The target is beta-L-arabinobiosidase (HypBA2) from Bifidobacterium longum subsp. longum.

Target sequence: TNVDSASKSTTNVAKDADVTGTTYAEKDTNYPAKNAVDGKTVMESFWGTKGSENKTDTLNIKFKDGKQKIDDIRLYFYQSSSSQTISGYAEPANYKLEYQKDDGTWAPIADQVRTPNYAGANYNRIQFTPVETTTIRVTFTPQAGMAVGVKEIEAYNT

Starting antibody Fv, with heavy (HC) and light (LC) chains each numbered sequentially: VH: QVQLVQSGAEVKKPGASVKVSCKAFGYTFTGHYLHWVRQAPGQGLEWVGWINPNSGDTNYAQKFQGRVTMTRDTSISTAYMELSRLRSDDTAVYYCARVRWGYDAFDIWGQGTMVTVSS VL: DIQMTQSPSSVSASVGDRVTIACRASESISSYLNWYQQRPGKAPQLLIYAASRLQSGVPSRFSGSGSGTDFTLTINSLQPEDFATYYCQQSWYYPYTFGGGTKLEIK

Co-folded model of the target and the binder:
Amino acid sequence: TNVDSASKSTTNVAKDADVTGTTYAEKDTNYPAKNAVDGKTVMESFWGTKGSENKTDTLNIKFKDGKQKIDDIRLYFYQSSSSQTISGYAEPANYKLEYQKDDGTWAPIADQVRTPNYAGANYNRIQFTPVETTTIRVTFTPQAGMAVGVKEIEAYNT
Amino acid sequence: QVQLVQSGAEVKKPGASVKVSCKAFGYTFTGHYLHWVRQAPGQGLEWVGWINPNSGDTNYAQKFQGRVTMTRDTSISTAYMELSRLRSDDTAVYYCARVRWGYDAFDIWGQGTMVTVSS
Amino acid sequence: DIQMTQSPSSVSASVGDRVTIACRASESISSYLNWYQQRPGKAPQLLIYAASRLQSGVPSRFSGSGSGTDFTLTINSLQPEDFATYYCQQSWYYPYTFGGGTKLEIK
Repeated sequence: TNVDSASKSTTNVAKDADVTGTTYAEKDTNYPAKNAVDGKTVMESFWGTKGSENKTDTLNIKFKDGKQKIDDIRLYFYQSSSSQTISGYAEPANYKLEYQKDDGTWAPIADQVRTPNYAGANYNRIQFTPVETTTIRVTFTPQAGMAVGVKEIEAYNT
Repeated sequence: QVQLVQSGAEVKKPGASVKVSCKAFGYTFTGHYLHWVRQAPGQGLEWVGWINPNSGDTNYAQKFQGRVTMTRDTSISTAYMELSRLRSDDTAVYYCARVRWGYDAFDIWGQGTMVTVSS
Repeated sequence: DIQMTQSPSSVSASVGDRVTIACRASESISSYLNWYQQRPGKAPQLLIYAASRLQSGVPSRFSGSGSGTDFTLTINSLQPEDFATYYCQQSWYYPYTFGGGTKLEIK
């Protein structure tokens, strides 16, 4: 289904974020974690977990401009198509969204409204009760036999 | 009204198979994973696995791998769990349950289906 | 697999009492801990999700706290309908596992 890409806030605070702390960030030289925050949603710019032996992998996003108020996250997944050069990627079985509190501990993001409810093959929009935080993280559980590719994660105050 | 309605009780002999159904009402069936959880008499709860009703993809606890098959029929909003090569320790109430997105808490449960395996 | 240890296994209490039930995970599960109430002969019902969030329709006398590995369910001012078995469950990663249960009985 087409997800409406209509603009809300004009500022994506996750762009060029520090991805230090991401699991499996540098293993695959073609698909490093920085690709998920470079502002590009094209097929060839994604963070890919192919080859990971972790049961889950976590994308860690520290905003470059420090503490931000956010209420809207957009996740763009890479899925393998008829292209034979990039295989083995599908949307995750689930994903868990958390923000870092001032005391350094993590909390699940509250009151999420997901469009779509399940992880969509491409575009996912998650709206929620606003949080003020320096850092968000997303933990992905892959589908059996597949890897997770994240083309982009965006964060907005809408 | 959101609810999950399961098929009736079953009595089986060791070595047989059982297929339990779970029909969804009041929500978009394909928009939520459906999980199966069992409870032996007087015992706690044990996760069996899930099915994604949209894709048909499944995930099973290792203990049941090779003996359980989860399927669905989206035209009638119904999920199925089939357990084969039954043994007496499979005697349990089998529940289907829907999860709450993002947290995977079981927010809606079926009424349960008692499966008794005895010689 | 993540093992969930629940204590006590049973508790005897009076209407009006405050009861606390503990749940410990064998490894960190962040805040992905859920609590259920099960009355005899009935399916479990969700009480608390995400460690501390109250499910819609659940009375405010129920509350949850904790993160990481140590979690508690608290029931303030027990009512007659609260005498049941309570289970914790982690939803961090598969297989999702449950505590052994706490049977709350009337004194």

All structures and binding outcomes here are computed predictions, not measurements.

## Mutant 1

HC R100 has no steady target contact, and LC Y96 only grazes target N94 and K96. What does HC R100P/LC Y96W do?

Predicted binding is about the same, so the starting design remains the incumbent. Neither new residue holds a contact. The pose shifts, and LC gains at target W106 and P108 may offset HC losses at target A93 and Y118.

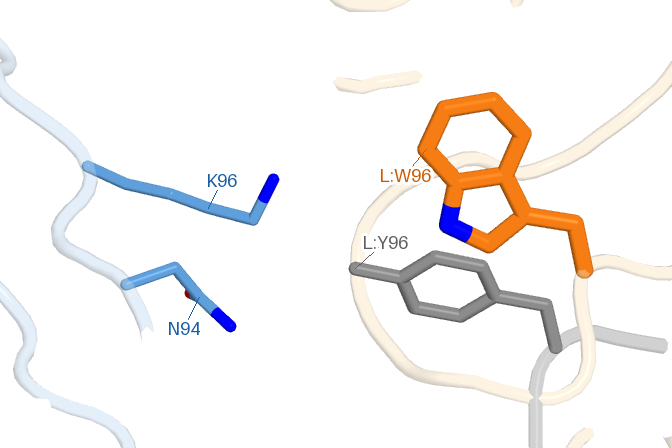
LC Y96W is shown with the old side chain gray, the new one orange, and target N94 and K96 blue. Here and below, any dashes link polar atoms that lie close in one sampled model; the discussion ignores those that don't recur across predictions.

## Mutant 2

HC D57 brushes target Q143, HC W101 rests against target N117 and Y118, and LC Y93 against target K55 and T56. How does HC D57N/HC W101Y/LC Y93T fare?

It ranks about level and is not kept. HC N57 and Y101 hydrogen-bond to target Q143 and N117 respectively, while LC T93 hardly reaches target T56. New polar contacts may balance lost aromatic packing.

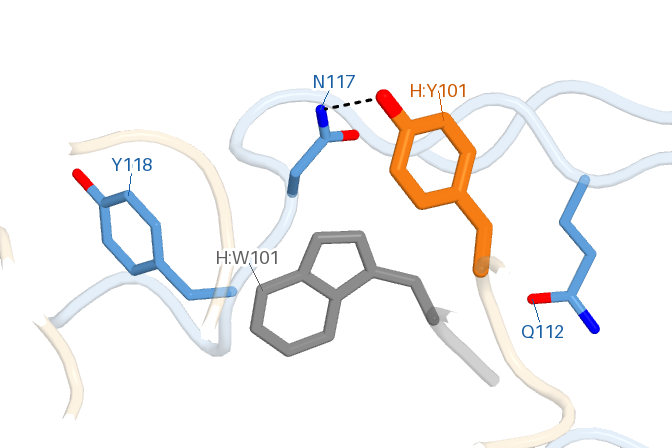
HC W101Y is shown with target Q112, N117 and Y118.

## Mutant 3

HC Y103 lies against target P108 and hydrogen-bonds to the backbone of target I109 and D111. What follows from HC Y103Q?

Predicted affinity hardly moves, and the incumbent stays. Glutamine keeps the bond to target I109. Target D111 trades its salt bridge with LC R53 for one with HC R100 and bonds to LC Y49, which may compensate.

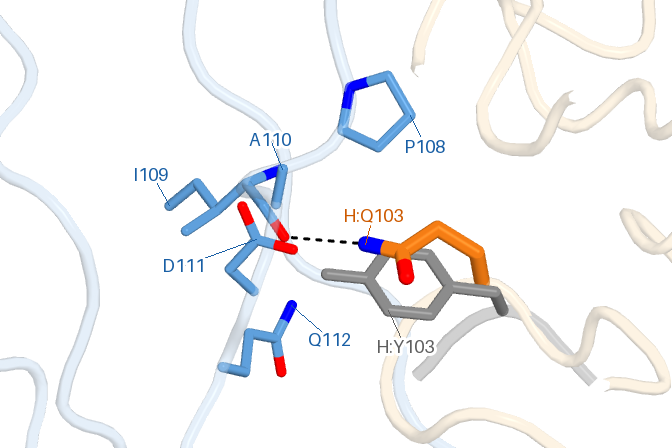
HC Y103Q appears beside target P108 through Q112.

## Mutant 4

HC N52 makes no lasting contact, and HC G102 skims target K96, Q112 and R114. Does HC N52H/G102A matter?

Predicted binding is slightly stronger, making this the incumbent. HC H52 meets target Y118 and HC A102 meets target Q112, although HC W50 leaves target A93. The added packing may help, but neither mutation can be credited alone.

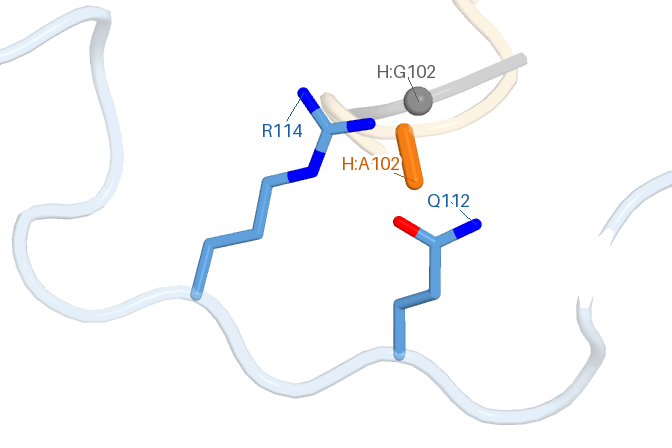
HC G102A is drawn with target Q112 and R114.

## Mutant 5

HC H52 and A102 contact target Y118 and Q112, HC D57 and R100 lack steady partners, and LC Y93 covers target K55, T56 and T141. Where does HC H52N/D57N/R100Y/A102G with LC Y93T rank?

It ranks higher and becomes the incumbent, despite undoing both previous mutations. HC N57 hydrogen-bonds to target Q143, while HC Y100 finds no steady partner. LC T93 only grazes target K55, which loses a salt bridge to LC E27 but gains a bond to the LC Y94 backbone. The new bonds may contribute, yet HC D57N and LC Y93T brought no net gain in mutant 2, so the cause is unresolved.

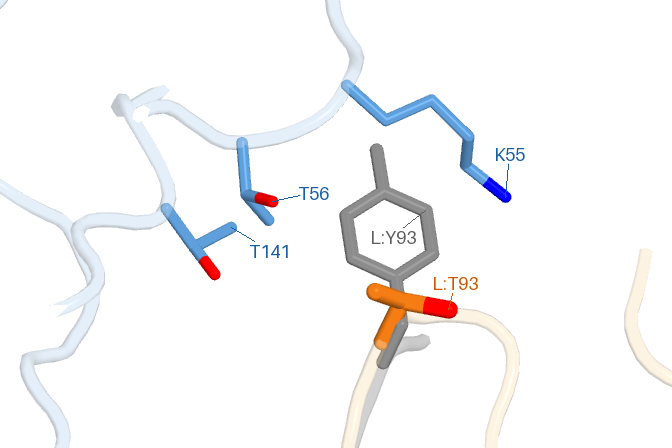
LC Y93T is shown with target K55, T56 and T141.

## Mutant 6

Besides that backbone bond, LC Y94 hydrogen-bonds to target N94 and leans on target T141. What is the effect of LC Y94E?

Predicted affinity falls, so tyrosine stays. Glutamate retains only the backbone bond to target K55. It probably cannot replace a ring that covers target T141 while presenting a hydroxyl to target N94.

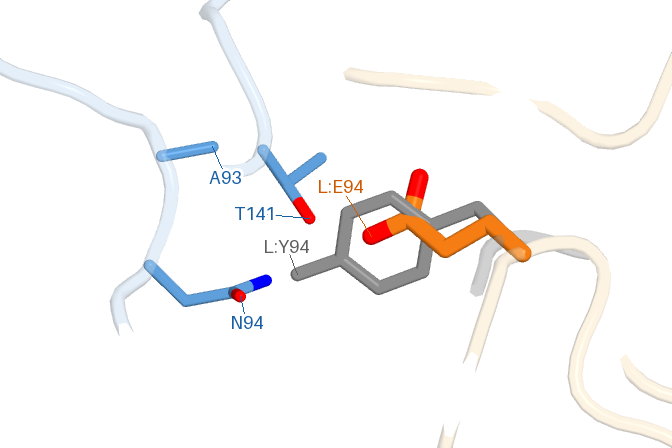
LC Y94E appears with target A93, N94 and T141.

## Mutant 7

HC V99 has no steady contact, and HC G102 again skims target K96, Q112 and R114. What comes of HC V99I/G102A?

Predicted binding is essentially unchanged, and neither is kept. HC I99 does not engage the target. HC A102 meets target Q112 again, suggesting that this contact alone is worth little.

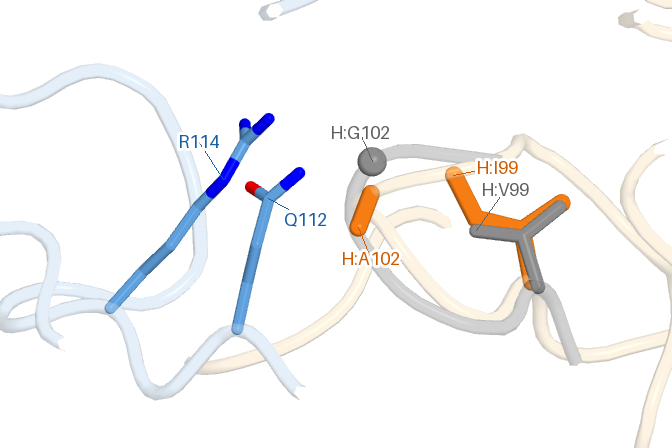
HC V99I/G102A is shown with target Q112 and R114.

## Mutant 8

HC H32 lightly touches target N117. How does HC H32Y compare?

The ranking is much the same, and the incumbent holds. The larger ring settles against target N117, but this extra packing apparently adds little by itself.

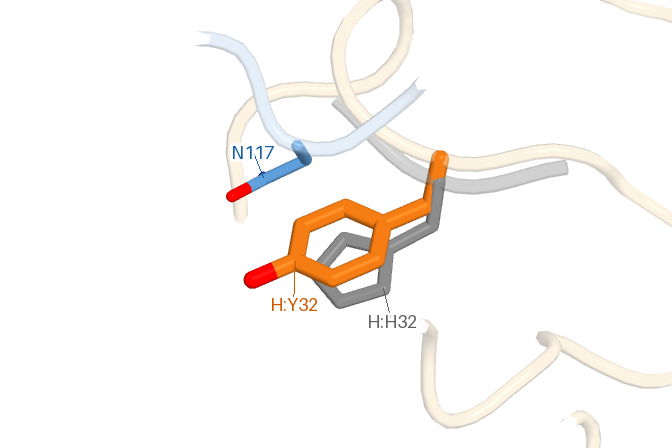
HC H32Y is drawn beside target N117.

## Mutant 9

HC G31 hydrogen-bonds through its backbone to target N117, which HC W101 also contacts. What does HC G31S/W101H do?

It is probably less likely to bind, by the model, and is dropped. HC H101 still lies against target N117, but HC S31 loses the bond. Glycine may permit a backbone shape that serine disfavors, though the two mutations are not separated.

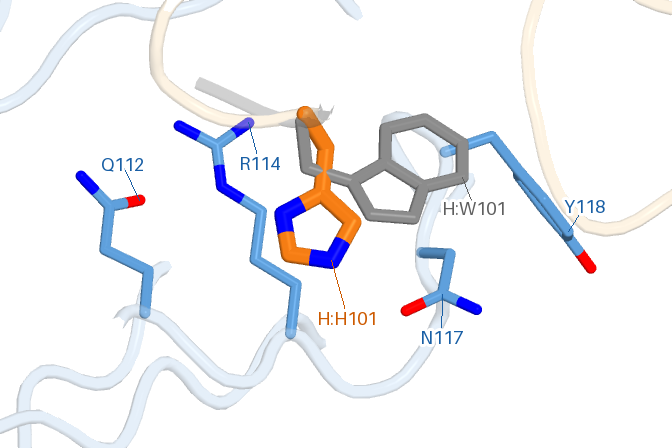
HC W101H appears with target Q112, R114, N117 and Y118.

## Mutant 10

HC H32 grazes target N117, HC W101 rests on it, HC Y100 has no steady partner, and HC G102 skims target K96, Q112 and R114. What happens with HC H32Y/Y100W/W101H/G102A?

The set is predicted to strengthen binding and becomes the incumbent. HC Y32 contacts target N117, HC H101 spans target N117 and Y118, and HC A102 fits against target Q112 and R114. HC W100 makes no steady contact. Target Y118 now bonds to the HC T30 backbone instead of HC N54. Three of these mutations gave no clear gain in mutants 7 to 9, so they may depend on one another or on HC W100 shaping the loop.

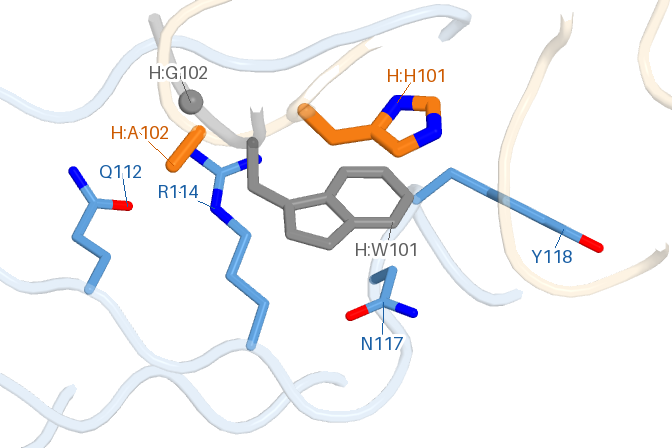
HC W101H/G102A is shown with target Q112, R114, N117 and Y118.

## Mutant 11

HC H101 contacts target N117 and Y118, LC Y32 covers target K96, E98 and P108, and the LC S91 backbone bonds to target K96. How does HC H101Y/LC Y32H/LC S91D fare?

Predicted binding is far weaker, and the incumbent stays. HC Y101 adds bonds to the target backbone from N117 to A119, but HC T30, G31 and Y32 lose contacts there. LC D91 keeps its backbone bond, while LC H32 holds only target K96. Losses on both chains plausibly outweigh the new bonds.

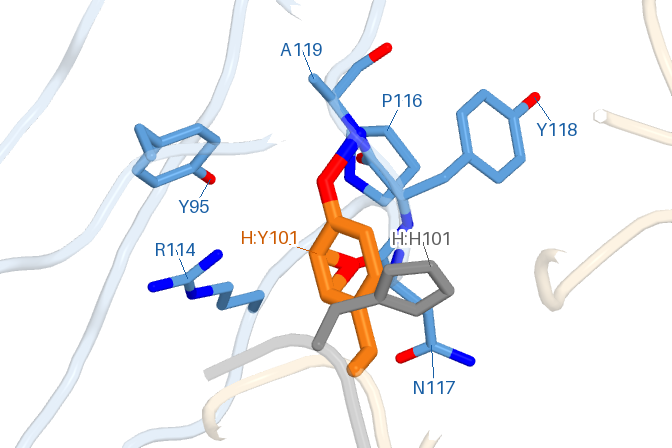
HC H101Y appears with target Y95, R114 and P116 through A119.

## Mutant 12

HC V99 still lacks a steady target contact. Does HC V99I alone make a difference?

Predicted affinity stays about level, and valine is retained. Isoleucine finds no partner either, so its extra carbon seems to offer the interface nothing.

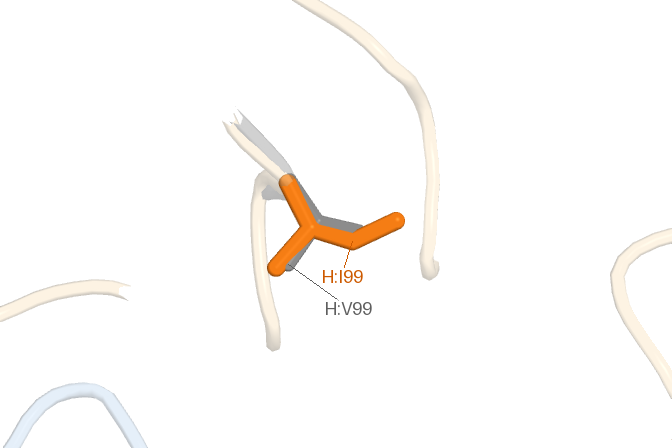
HC V99I is shown, with no target residue near enough to draw.

## Mutant 13

HC Y33 rests on target Y118, and LC Y32 on target K96, E98 and P108. LC W92 contacts target T139 and K96, bonding to the latter through its backbone. What follows from HC Y33V/LC Y32M/LC W92L?

The mutant ranks far lower and is discarded. The model cannot place it reliably, so its contacts are unknown. Replacing three broad rings with aliphatic side chains probably removes important packing, though no single mutation can be blamed.

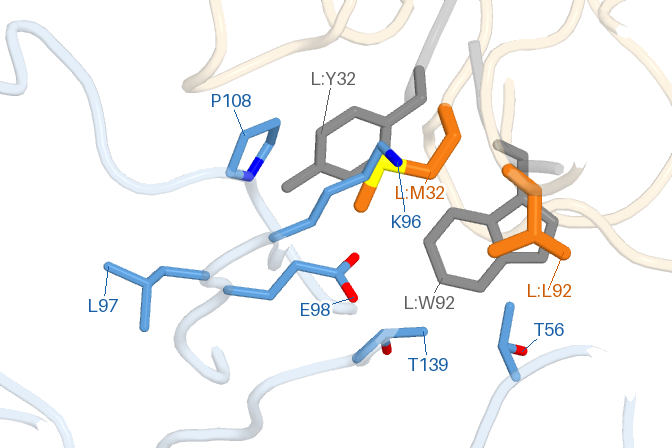
LC Y32M/W92L is drawn with target T56, K96, L97, E98, P108 and T139.

## Mutant 14

HC H101 lies against target N117 and Y118. What does HC H101Y do alone?

It is predicted to weaken binding, so histidine stays. Tyrosine touches the same pair, but HC T30, G31 and Y32 lose their contacts, as in mutant 11. Since tyrosine was tolerated in mutant 2, histidine's advantage likely depends on this arrangement of the neighboring loop.

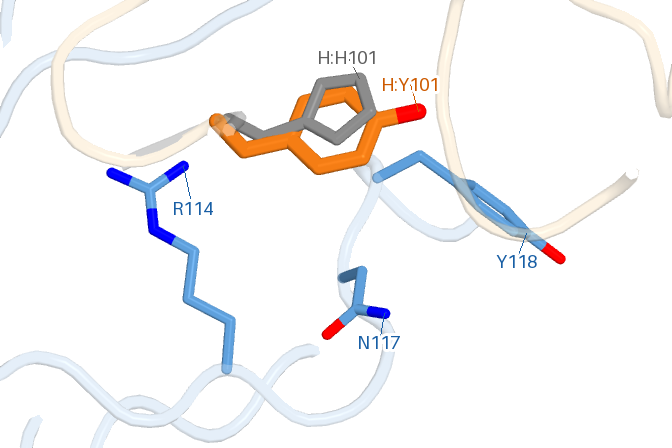
HC H101Y appears with target R114, N117 and Y118.

## What the target wants

The best design is mutant 10, with far stronger predicted binding than the start. It carries HC H32Y/D57N/R100W/W101H/G102A and LC Y93T.

Final sequence: VH: QVQLVQSGAEVKKPGASVKVSCKAFGYTFTGYYLHWVRQAPGQGLEWVGWINPNSGNTNYAQKFQGRVTMTRDTSISTAYMELSRLRSDDTAVYYCARVWHAYDAFDIWGQGTMVTVSS VL: DIQMTQSPSSVSASVGDRVTIACRASESISSYLNWYQQRPGKAPQLLIYAASRLQSGVPSRFSGSGSGTDFTLTINSLQPEDFATYYCQQSWTYPYTFGGGTKLEIK

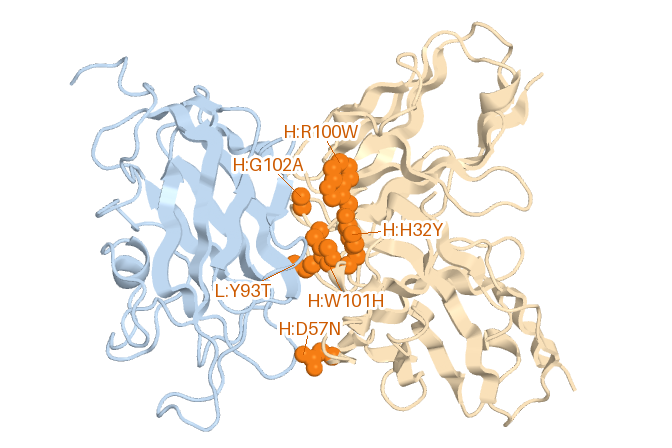
The final complex shows the target pale blue, the binder pale orange, and side chains changed from the start as orange spheres.

The predictions favor an aromatic light-chain surface: LC Y32 and W92 around target K96, and LC Y94 at target N94 and T141. Of these, only LC Y94 is tested alone.

Around target N117 and Y118, they favor a compact histidine at HC 101, tyrosines at HC 32 and 33, and backbone bonds from HC T30 and G31. A small alanine at HC 102 and an amide at HC 57 add contacts, though their benefit appears only in combinations. HC 103 bonds to the target backbone as either tyrosine or glutamine.

The predictions disfavor glutamate at LC 94, stripping several interface rings together, tyrosine at HC 101 in the final setting, and possibly replacing HC G31. A new contact is best judged alongside what its neighbors lose.